Client: This site mixes exposed greasy side chains with acidic ones along a helix and the loop after it. How does a binder cover the former while satisfying the charges? The target is a nucleotidyltransferase domain-containing protein from Bacteroidota.

Target sequence: MNQFGLSDQNMKEITEVLERYPQVHKAVIYGSRATGTYRPGSDIDLTLFGDESLTRDVLLMIMSDIEDTWIPHFVDLSIFDHIQNEALKEKISRQGKVFYEKKKMDSAARADQSA

Starting binder: NRKLRAKRLERLMKRLVAELERSKVDEELREAAEEALESFDPEGDIEPHRAMARYLIERFIEARQ

In silico complex, binder last:
Amino acid sequence: MNQFGLSDQNMKEITEVLERYPQVHKAVIYGSRATGTYRPGSDIDLTLFGDESLTRDVLLMIMSDIEDTWIPHFVDLSIFDHIQNEALKEKISRQGKVFYEKKKMDSAARADQSA
Amino acid sequence: NRKLRAKRLERLMKRLVAELERSKVDEELREAAEEALESFDPEGDIEPHRAMARYLIERFIEARQ
Repeated sequence: MNQFGLSDQNMKEITEVLERYPQVHKAVIYGSRATGTYRPGSDIDLTLFGDESLTRDVLLMIMSDIEDTWIPHFVDLSIFDHIQNEALKEKISRQGKVFYEKKKMDSAARADQSA
Repeated sequence: NRKLRAKRLERLMKRLVAELERSKVDEELREAAEEALESFDPEGDIEPHRAMARYLIERFIEARQ
């Protein structure tokens, strides 16, 4: 169990879904799992960060992919920039913790440019 | 946990209906999503509704391209 009360398997199932979507640059967990006040059945509250390509359509596809997992939790998903409630955005900024960050291409892995 | 999976799918379908209402892209698609939600039985086999939800999402995205 990690700091959020999630197993390595739980983390892997969610992050593997997020990795399918290059539009998702970062996911931040907030709420009880971010503050350590969760119960075993507590929701997983995630908000997603990206540029203009991170649309509601992409969010719907992510939600659908989560339904194909075996995660035994509710996963509440949102796009941070689309949240209208300013108090909620402040709460996320204050208490939120990075859950997932898109891997960038490591320059040490070098693309083969000689053909 | 079957009960949690049914509740999650219900939340997804409600979100889909809300997005279809917001977009006004296709009245028939919105009606199909609403009918799917109305017929949803969380105590029954949820796999047909999971497949329908994915289908409707894909149609919704296609309709706006």

Consultant: The binder sets its first and third helices against that surface, offering both hydrophobic and charged side chains. All the structures and binding effects here come from computation, not measurement.

Client: The first trial is R64V, in the binder's third helix, where the arginine forms a salt bridge with target D57.

Consultant: It is predicted to be neutral, so the starting binder remains the working design. Valine still rests against target D57, suggesting the charge pair is dispensable.

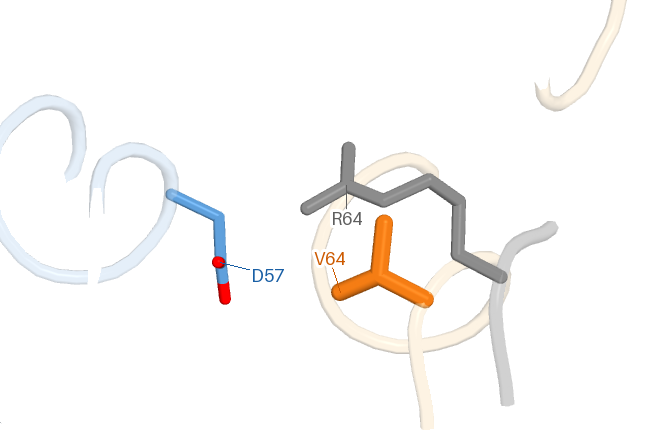
R64V beside target D57, with the old side chain gray, the new one orange and target residues blue. Dashes in these pictures mark polar contacts in a single prediction; a bond that most other predictions lack is treated as absent in the text.

Client: What about R22N? That first-helix arginine sits near another positive charge, target R56.

Consultant: Predicted binding is essentially unchanged, and the swap is set aside. Asparagine makes no lasting contact, and the repulsion it removes probably costs little.

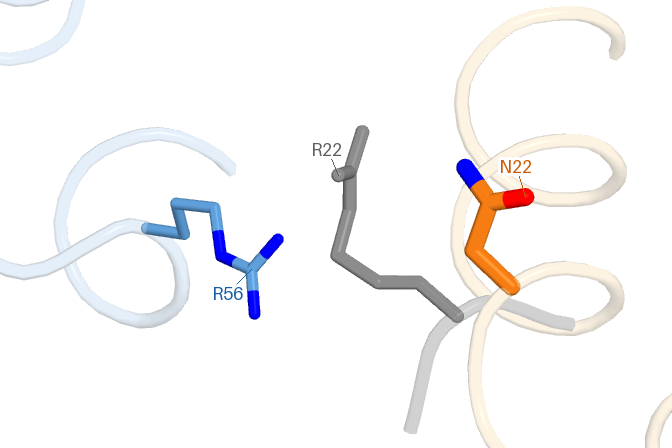
R22N near target R56.

Client: Next come L12Q, R22Y and I57K. Binder L12 lies against target M63 and S64, R22 is near target R56, and I57 covers target L60 and M61.

Consultant: This is a much poorer predicted binder, with no reliable placement on the target. Putting polar groups on a greasy patch is a plausible cause, though the swaps cannot be judged separately.

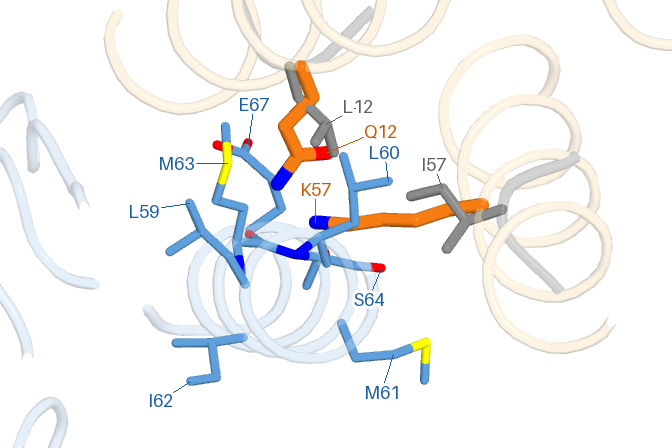
I57K and L12Q overlaid on the working design's pose, with target L60, M61, M63 and S64.

Client: And L12F alone, replacing that first-helix leucine over target M63 and S64?

Consultant: It is predicted to boost binding greatly and becomes the working design. Phenylalanine keeps those contacts and reaches target E67, so the broad ring probably covers the helix more fully. Binder R8 also shifts its hydrogen bonds, while L4 and K7 leave target F74.

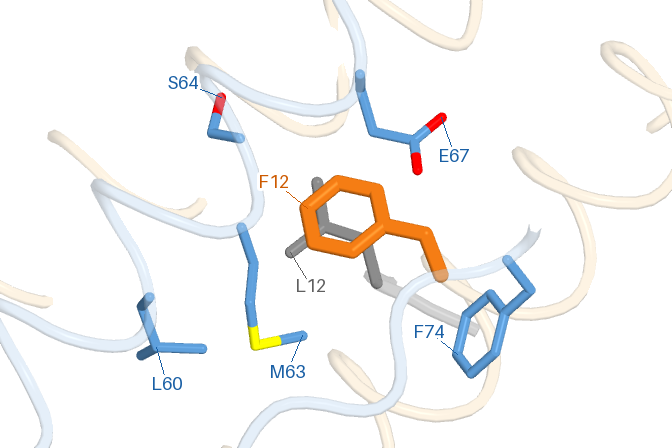
L12F with target M63, S64 and E67.

Client: Then F12I, exchanging the ring on target M63, S64 and E67 for a branched chain?

Consultant: That comes out far behind in the prediction, and no convincing complex forms. Isoleucine is hydrophobic too, so shape seems to matter: it branches near the backbone and may lack the reach of phenylalanine or leucine.

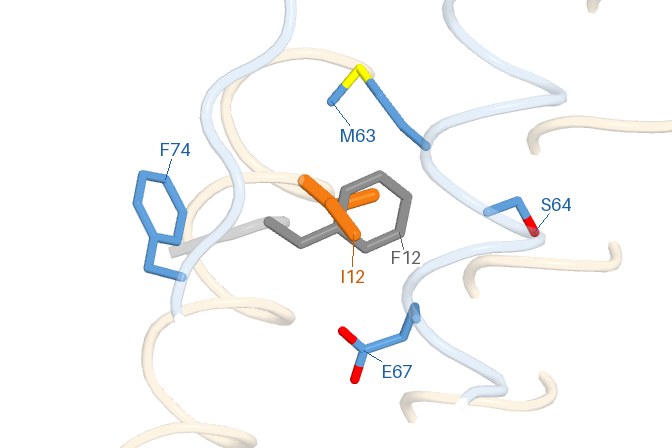
F12I with target M63, S64 and E67.

Client: How does F60Y fare? This third-helix ring touches target L60.

Consultant: The prediction hardly moves, so phenylalanine stays. Tyrosine makes the same contact, and its hydroxyl apparently adds little.

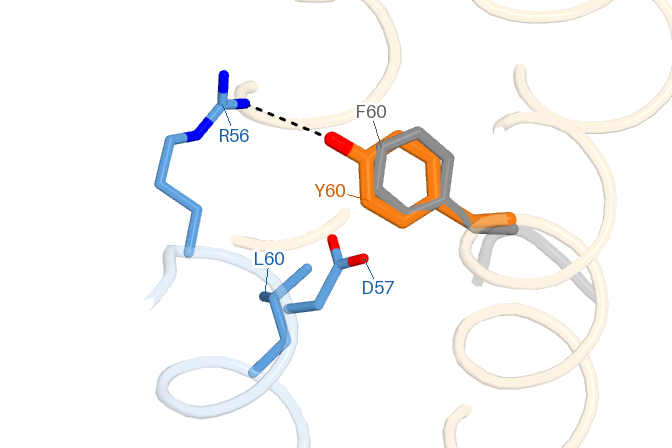
F60Y beside target L60.

Client: One turn of that helix also holds I61, against target D57 and M61. What does I61M do?

Consultant: It is predicted to be deleterious. Methionine touches the same residues, while farther away binder R5 gains a hydrogen bond and R8 loses touch with target I71. The contacts don't clearly explain the drop, though a more flexible chain may cost more to hold still.

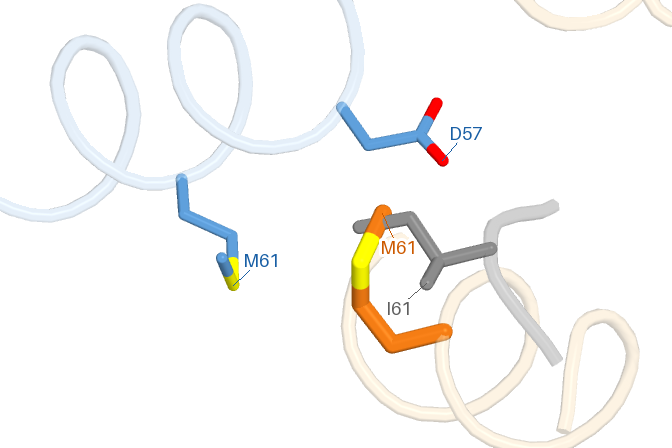
I61M with target D57 and M61.

Client: Consider R8Y, L16A and R64F. Binder R8 pairs with target E67 and hydrogen-bonds to the backbone there and at T69 and I71. L16 grazes target L60, and R64 pairs with target D57.

Consultant: The variant is far less likely to bind, by the model, and finds no dependable pose. I suspect R8Y, since tyrosine cannot replace arginine's charge and spread of hydrogen-bond donors, but that swap is not isolated.

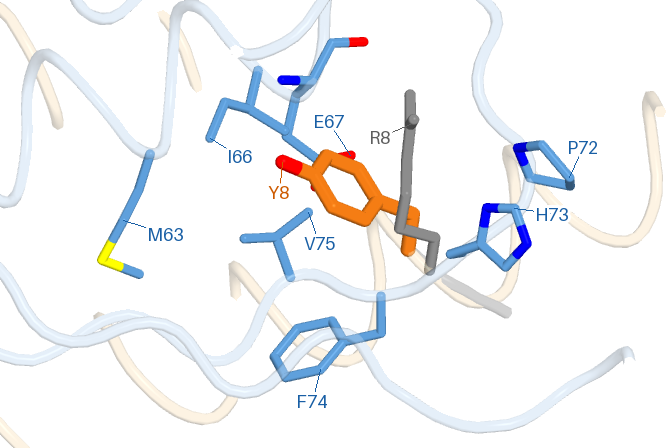
R8Y overlaid on the working design's pose, with target E67, H73 and F74.

Client: What of E19D? The first-helix glutamate bridges to target R56 and leans on target L60.

Consultant: It is predicted to diminish binding. Aspartate only brushes those residues. The charge is the same, so being one carbon shorter probably leaves it out of reach in this setting.

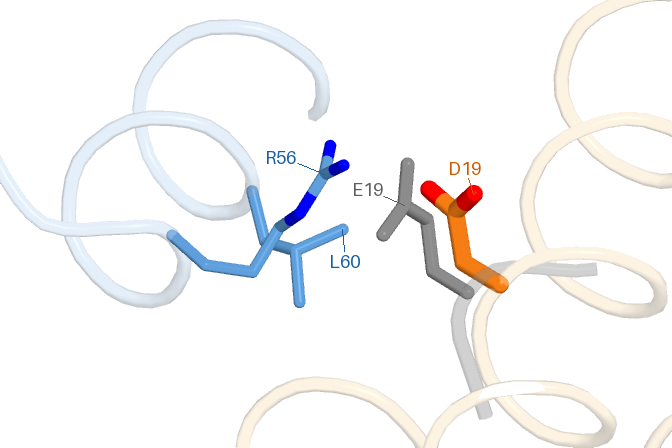
E19D with target R56 and L60.

Client: Now R15M, R54V and R64Y. Binder R15 touches target M63 and hydrogen-bonds to the target's L77 backbone. R54 bonds to target S64 and D65, and R64 to target D57.

Consultant: Together they are predicted to be strongly deleterious, with no settled docking. Stripping several positive charges from a binder facing acidic residues may be too much, although no single swap can be blamed.

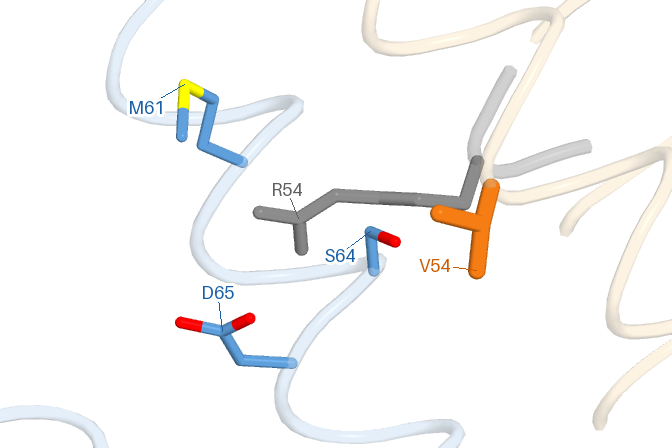
R54V overlaid on the working design's pose, with target M61, S64 and D65.

Client: How about R22F, I57L and I61A? Binder R22 is near target R56, I57 touches target L60, and I61 meets target D57 and M61.

Consultant: The set falls far behind in the prediction. Binder F22 lies against target R56, and L57 reaches target L60 and M61, but A61 scarcely meets target M61. Lost bulk at binder position 61 may outweigh the new contacts, though R8 and R50 also lose some.

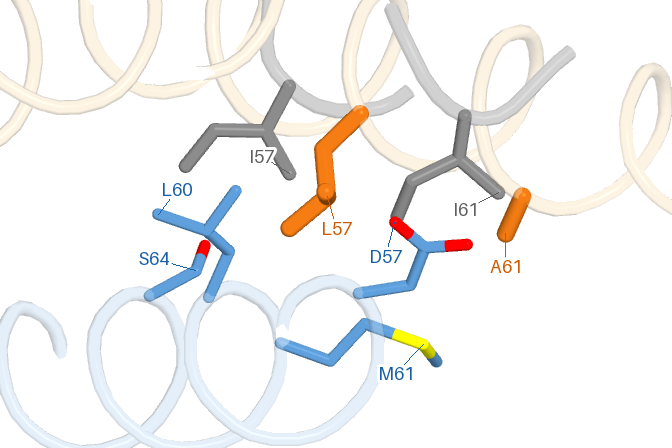
I57L and I61A with target D57, L60 and M61.

Client: Take F12A, R15E and E19D, all in the first helix. The old residues contact, respectively, target M63, S64 and E67; target M63 and L77; and target R56 and L60.

Consultant: Predicted binding drops steeply, and the model cannot place the binder with confidence. Removing the ring and reversing a charge near an acidic surface could both hurt, and E19D already lags alone.

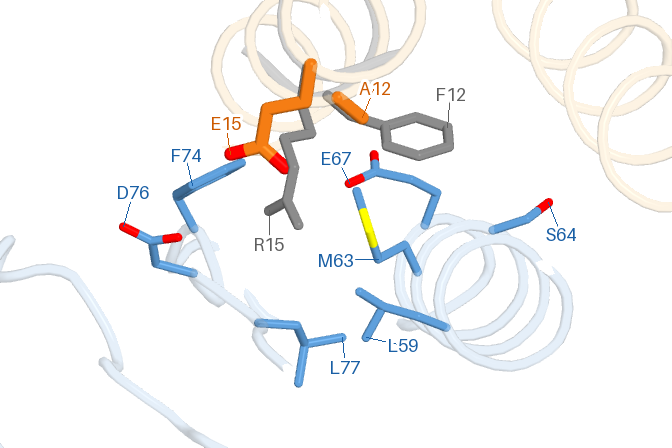
F12A and R15E overlaid on the working design's pose, with target M63, E67, D76 and L77.

Client: And R5Q, R11K and R22F? Binder R5 rests on target W70, R11 touches target F74 and here pairs with target D43, and R22 neighbors target R56.

Consultant: This is a poorer predicted binder. Binder Q5 hydrogen-bonds to the target backbone at W70 and I71, K11 keeps the old contacts, and F22 meets target R56. Losing the packing on the tryptophan might matter, but binder R8 and R50 shed contacts too.

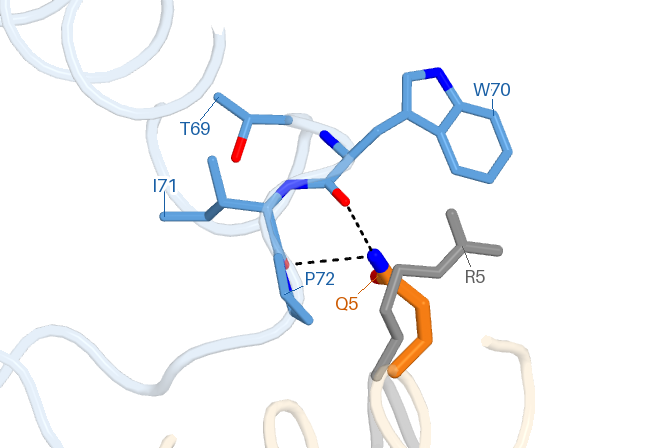
R5Q with target T69, W70, I71 and P72.

Client: What happens with R8Y, R15L and L16W? Binder R8 holds target E67 and the following loop, R15 contacts target M63 and L77, and L16 skims target L60.

Consultant: They are predicted to diminish binding sharply, leaving no trustworthy pose. Both variants carrying R8Y behave this way, which adds to the suspicion, though a bulky tryptophan could also crowd the interface.

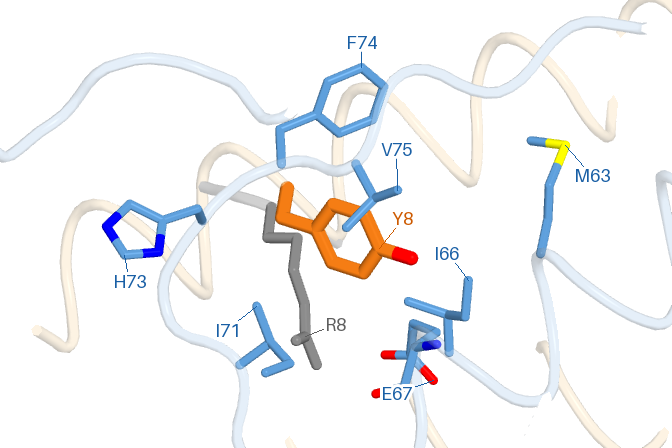
R8Y with target E67, I71, H73 and F74.

Client: Suppose R15F alone replaces the arginine that touches target M63 and bonds to the target's L77 backbone?

Consultant: It comes out ahead in the prediction and joins L12F in the working design. The hydrogen bond goes, but the ring spans target L60 and M63. Covering that greasy surface appears to be worth more.

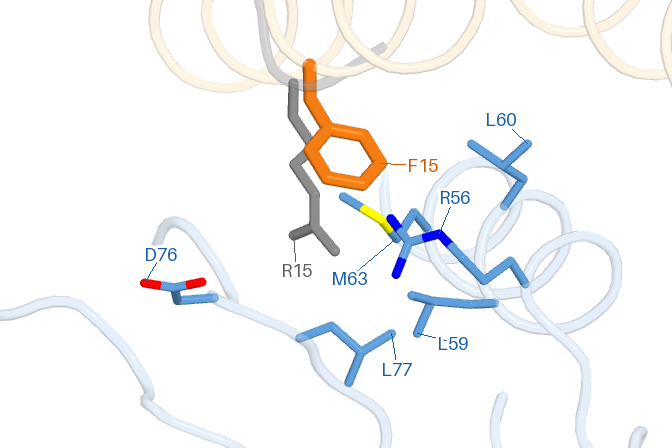
R15F with target L60, M63 and L77.

Client: Next are F15I, H49Q and I57L. Binder F15 sits on target L60 and M63. In the third helix, H49 has no stable target contact, and I57 now only grazes target L60, M61 and S64.

Consultant: The combination is predicted to be beneficial, and all three swaps are kept. Binder I15 touches only target M63, Q49 stays clear, and L57 settles onto target L60 and M61. Binder L4 also gains target H73 and F74. Snugger packing may help, but I57L also appears in an earlier set that falls far behind, so credit stays with the group.

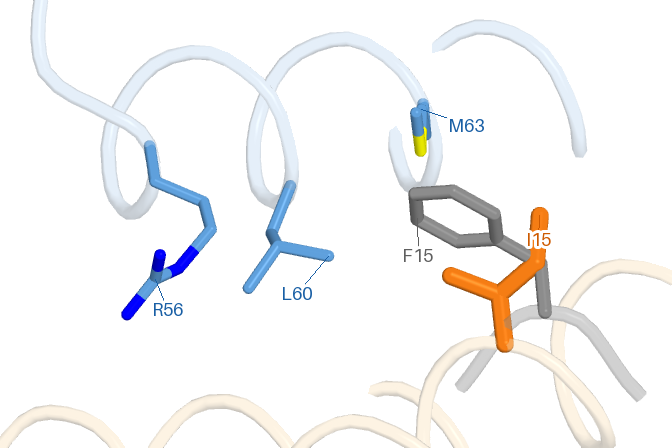
F15I with target R56, L60 and M63.

Client: What about R11Y, F12S and R54Q? Binder R11 touches target F74 and pairs with target D76, F12 covers target M63, S64 and E67, and R54 bonds to target S64 and D65.

Consultant: By the model, binding becomes much less likely, and no clear binding arrangement emerges. The swaps remove the ring along with charges facing target aspartates, and either loss could be responsible.

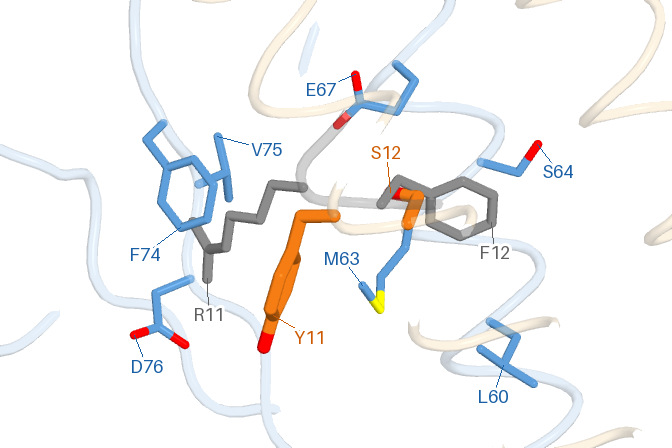
F12S and R11Y with target M63, S64, E67, F74 and D76.

Client: Then I15Y, E47H and I61W? Binder I15 touches target M63, third-helix E47 is near the like-charged target D68, and I61 meets target D57 and M61.

Consultant: The result is a far poorer predicted binder whose position is uncertain. The larger rings may not fit, overwhelming any relief from charge repulsion, but their separate effects are unknown.

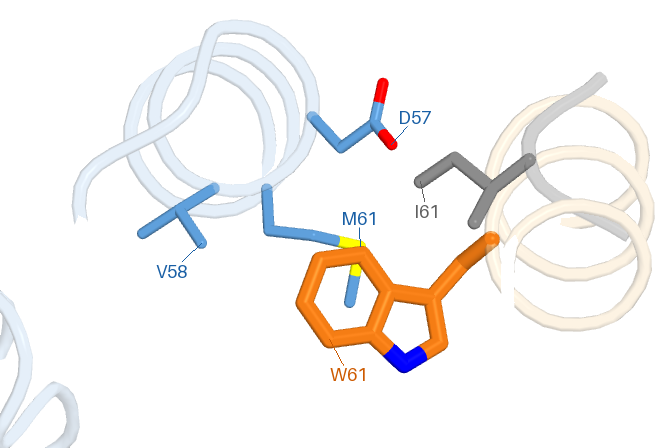
I61W with target D57, V58 and M61.

Client: And L4I, K7A and E19D? In the first helix, L4 lies on target P72, H73 and F74, K7 touches target F74, and E19 contacts target R56 and L60.

Consultant: This variant is more likely to bind, by the model, and becomes the working design. Binder I4 and A7 keep their predecessors' partners, and D19 now manages a salt bridge with target R56. Binder R8 gains packing on target I66 and L9 on target E67, while I15 leaves target M63. Since E19D alone is unfavorable in an earlier background, a small repositioning may accommodate it here. No individual swap earns the credit.

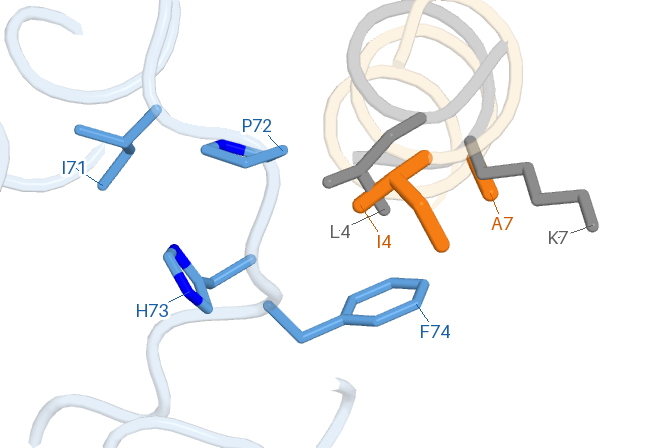
L4I and K7A with target P72, H73 and F74.

Client: Which design is best overall?

Consultant: That one, carrying L4I, K7A, L12F, R15I, E19D, H49Q and I57L. It is a far better predicted binder than the start, with a confidently modelled interface.

Final sequence: NRKIRAARLERFMKILVADLERSKVDEELREAAEEALESFDPEGDIEPQRAMARYLLERFIEARQ

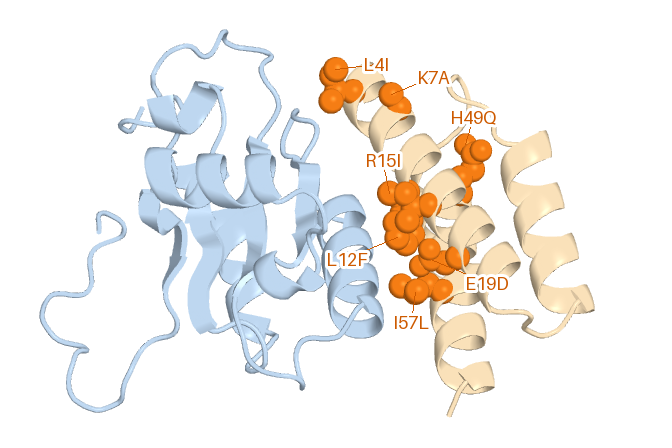
The whole final complex, with the target pale blue, the binder pale orange and side chains that differ from the start as orange spheres.

Client: So what does this target want from a binder?

Consultant: The predictions favor hydrophobic cover on its helix, flanked by complementary charges. The clearest preference is phenylalanine at binder position 12, over target M63, S64 and E67. Binder L57, F60 and I61 cover target L60 and M61, with tyrosine equally acceptable at 60. Position 15 does well with phenylalanine, or isoleucine in combination, though the latter ends without a steady contact.

At the target's loop, the favored design has a branched hydrophobe at binder position 4 and R8 bonding to the backbone and target E67. Binder R11, R50 and R54 meet target D76, D68 and D65, and an acid at 19 faces target R56, with the suitable length apparently depending on context. Support for those arginines comes only from contacts and grouped swaps, while binder positions 22 and 64 each tolerate losing their charge.

The predictions argue against isoleucine at binder position 12 and methionine at 61. More tentatively, they disfavor small or polar residues at 12, lysine at 57, alanine or tryptophan at 61, tyrosine at 8, and removing several arginines that face the target's acids at once.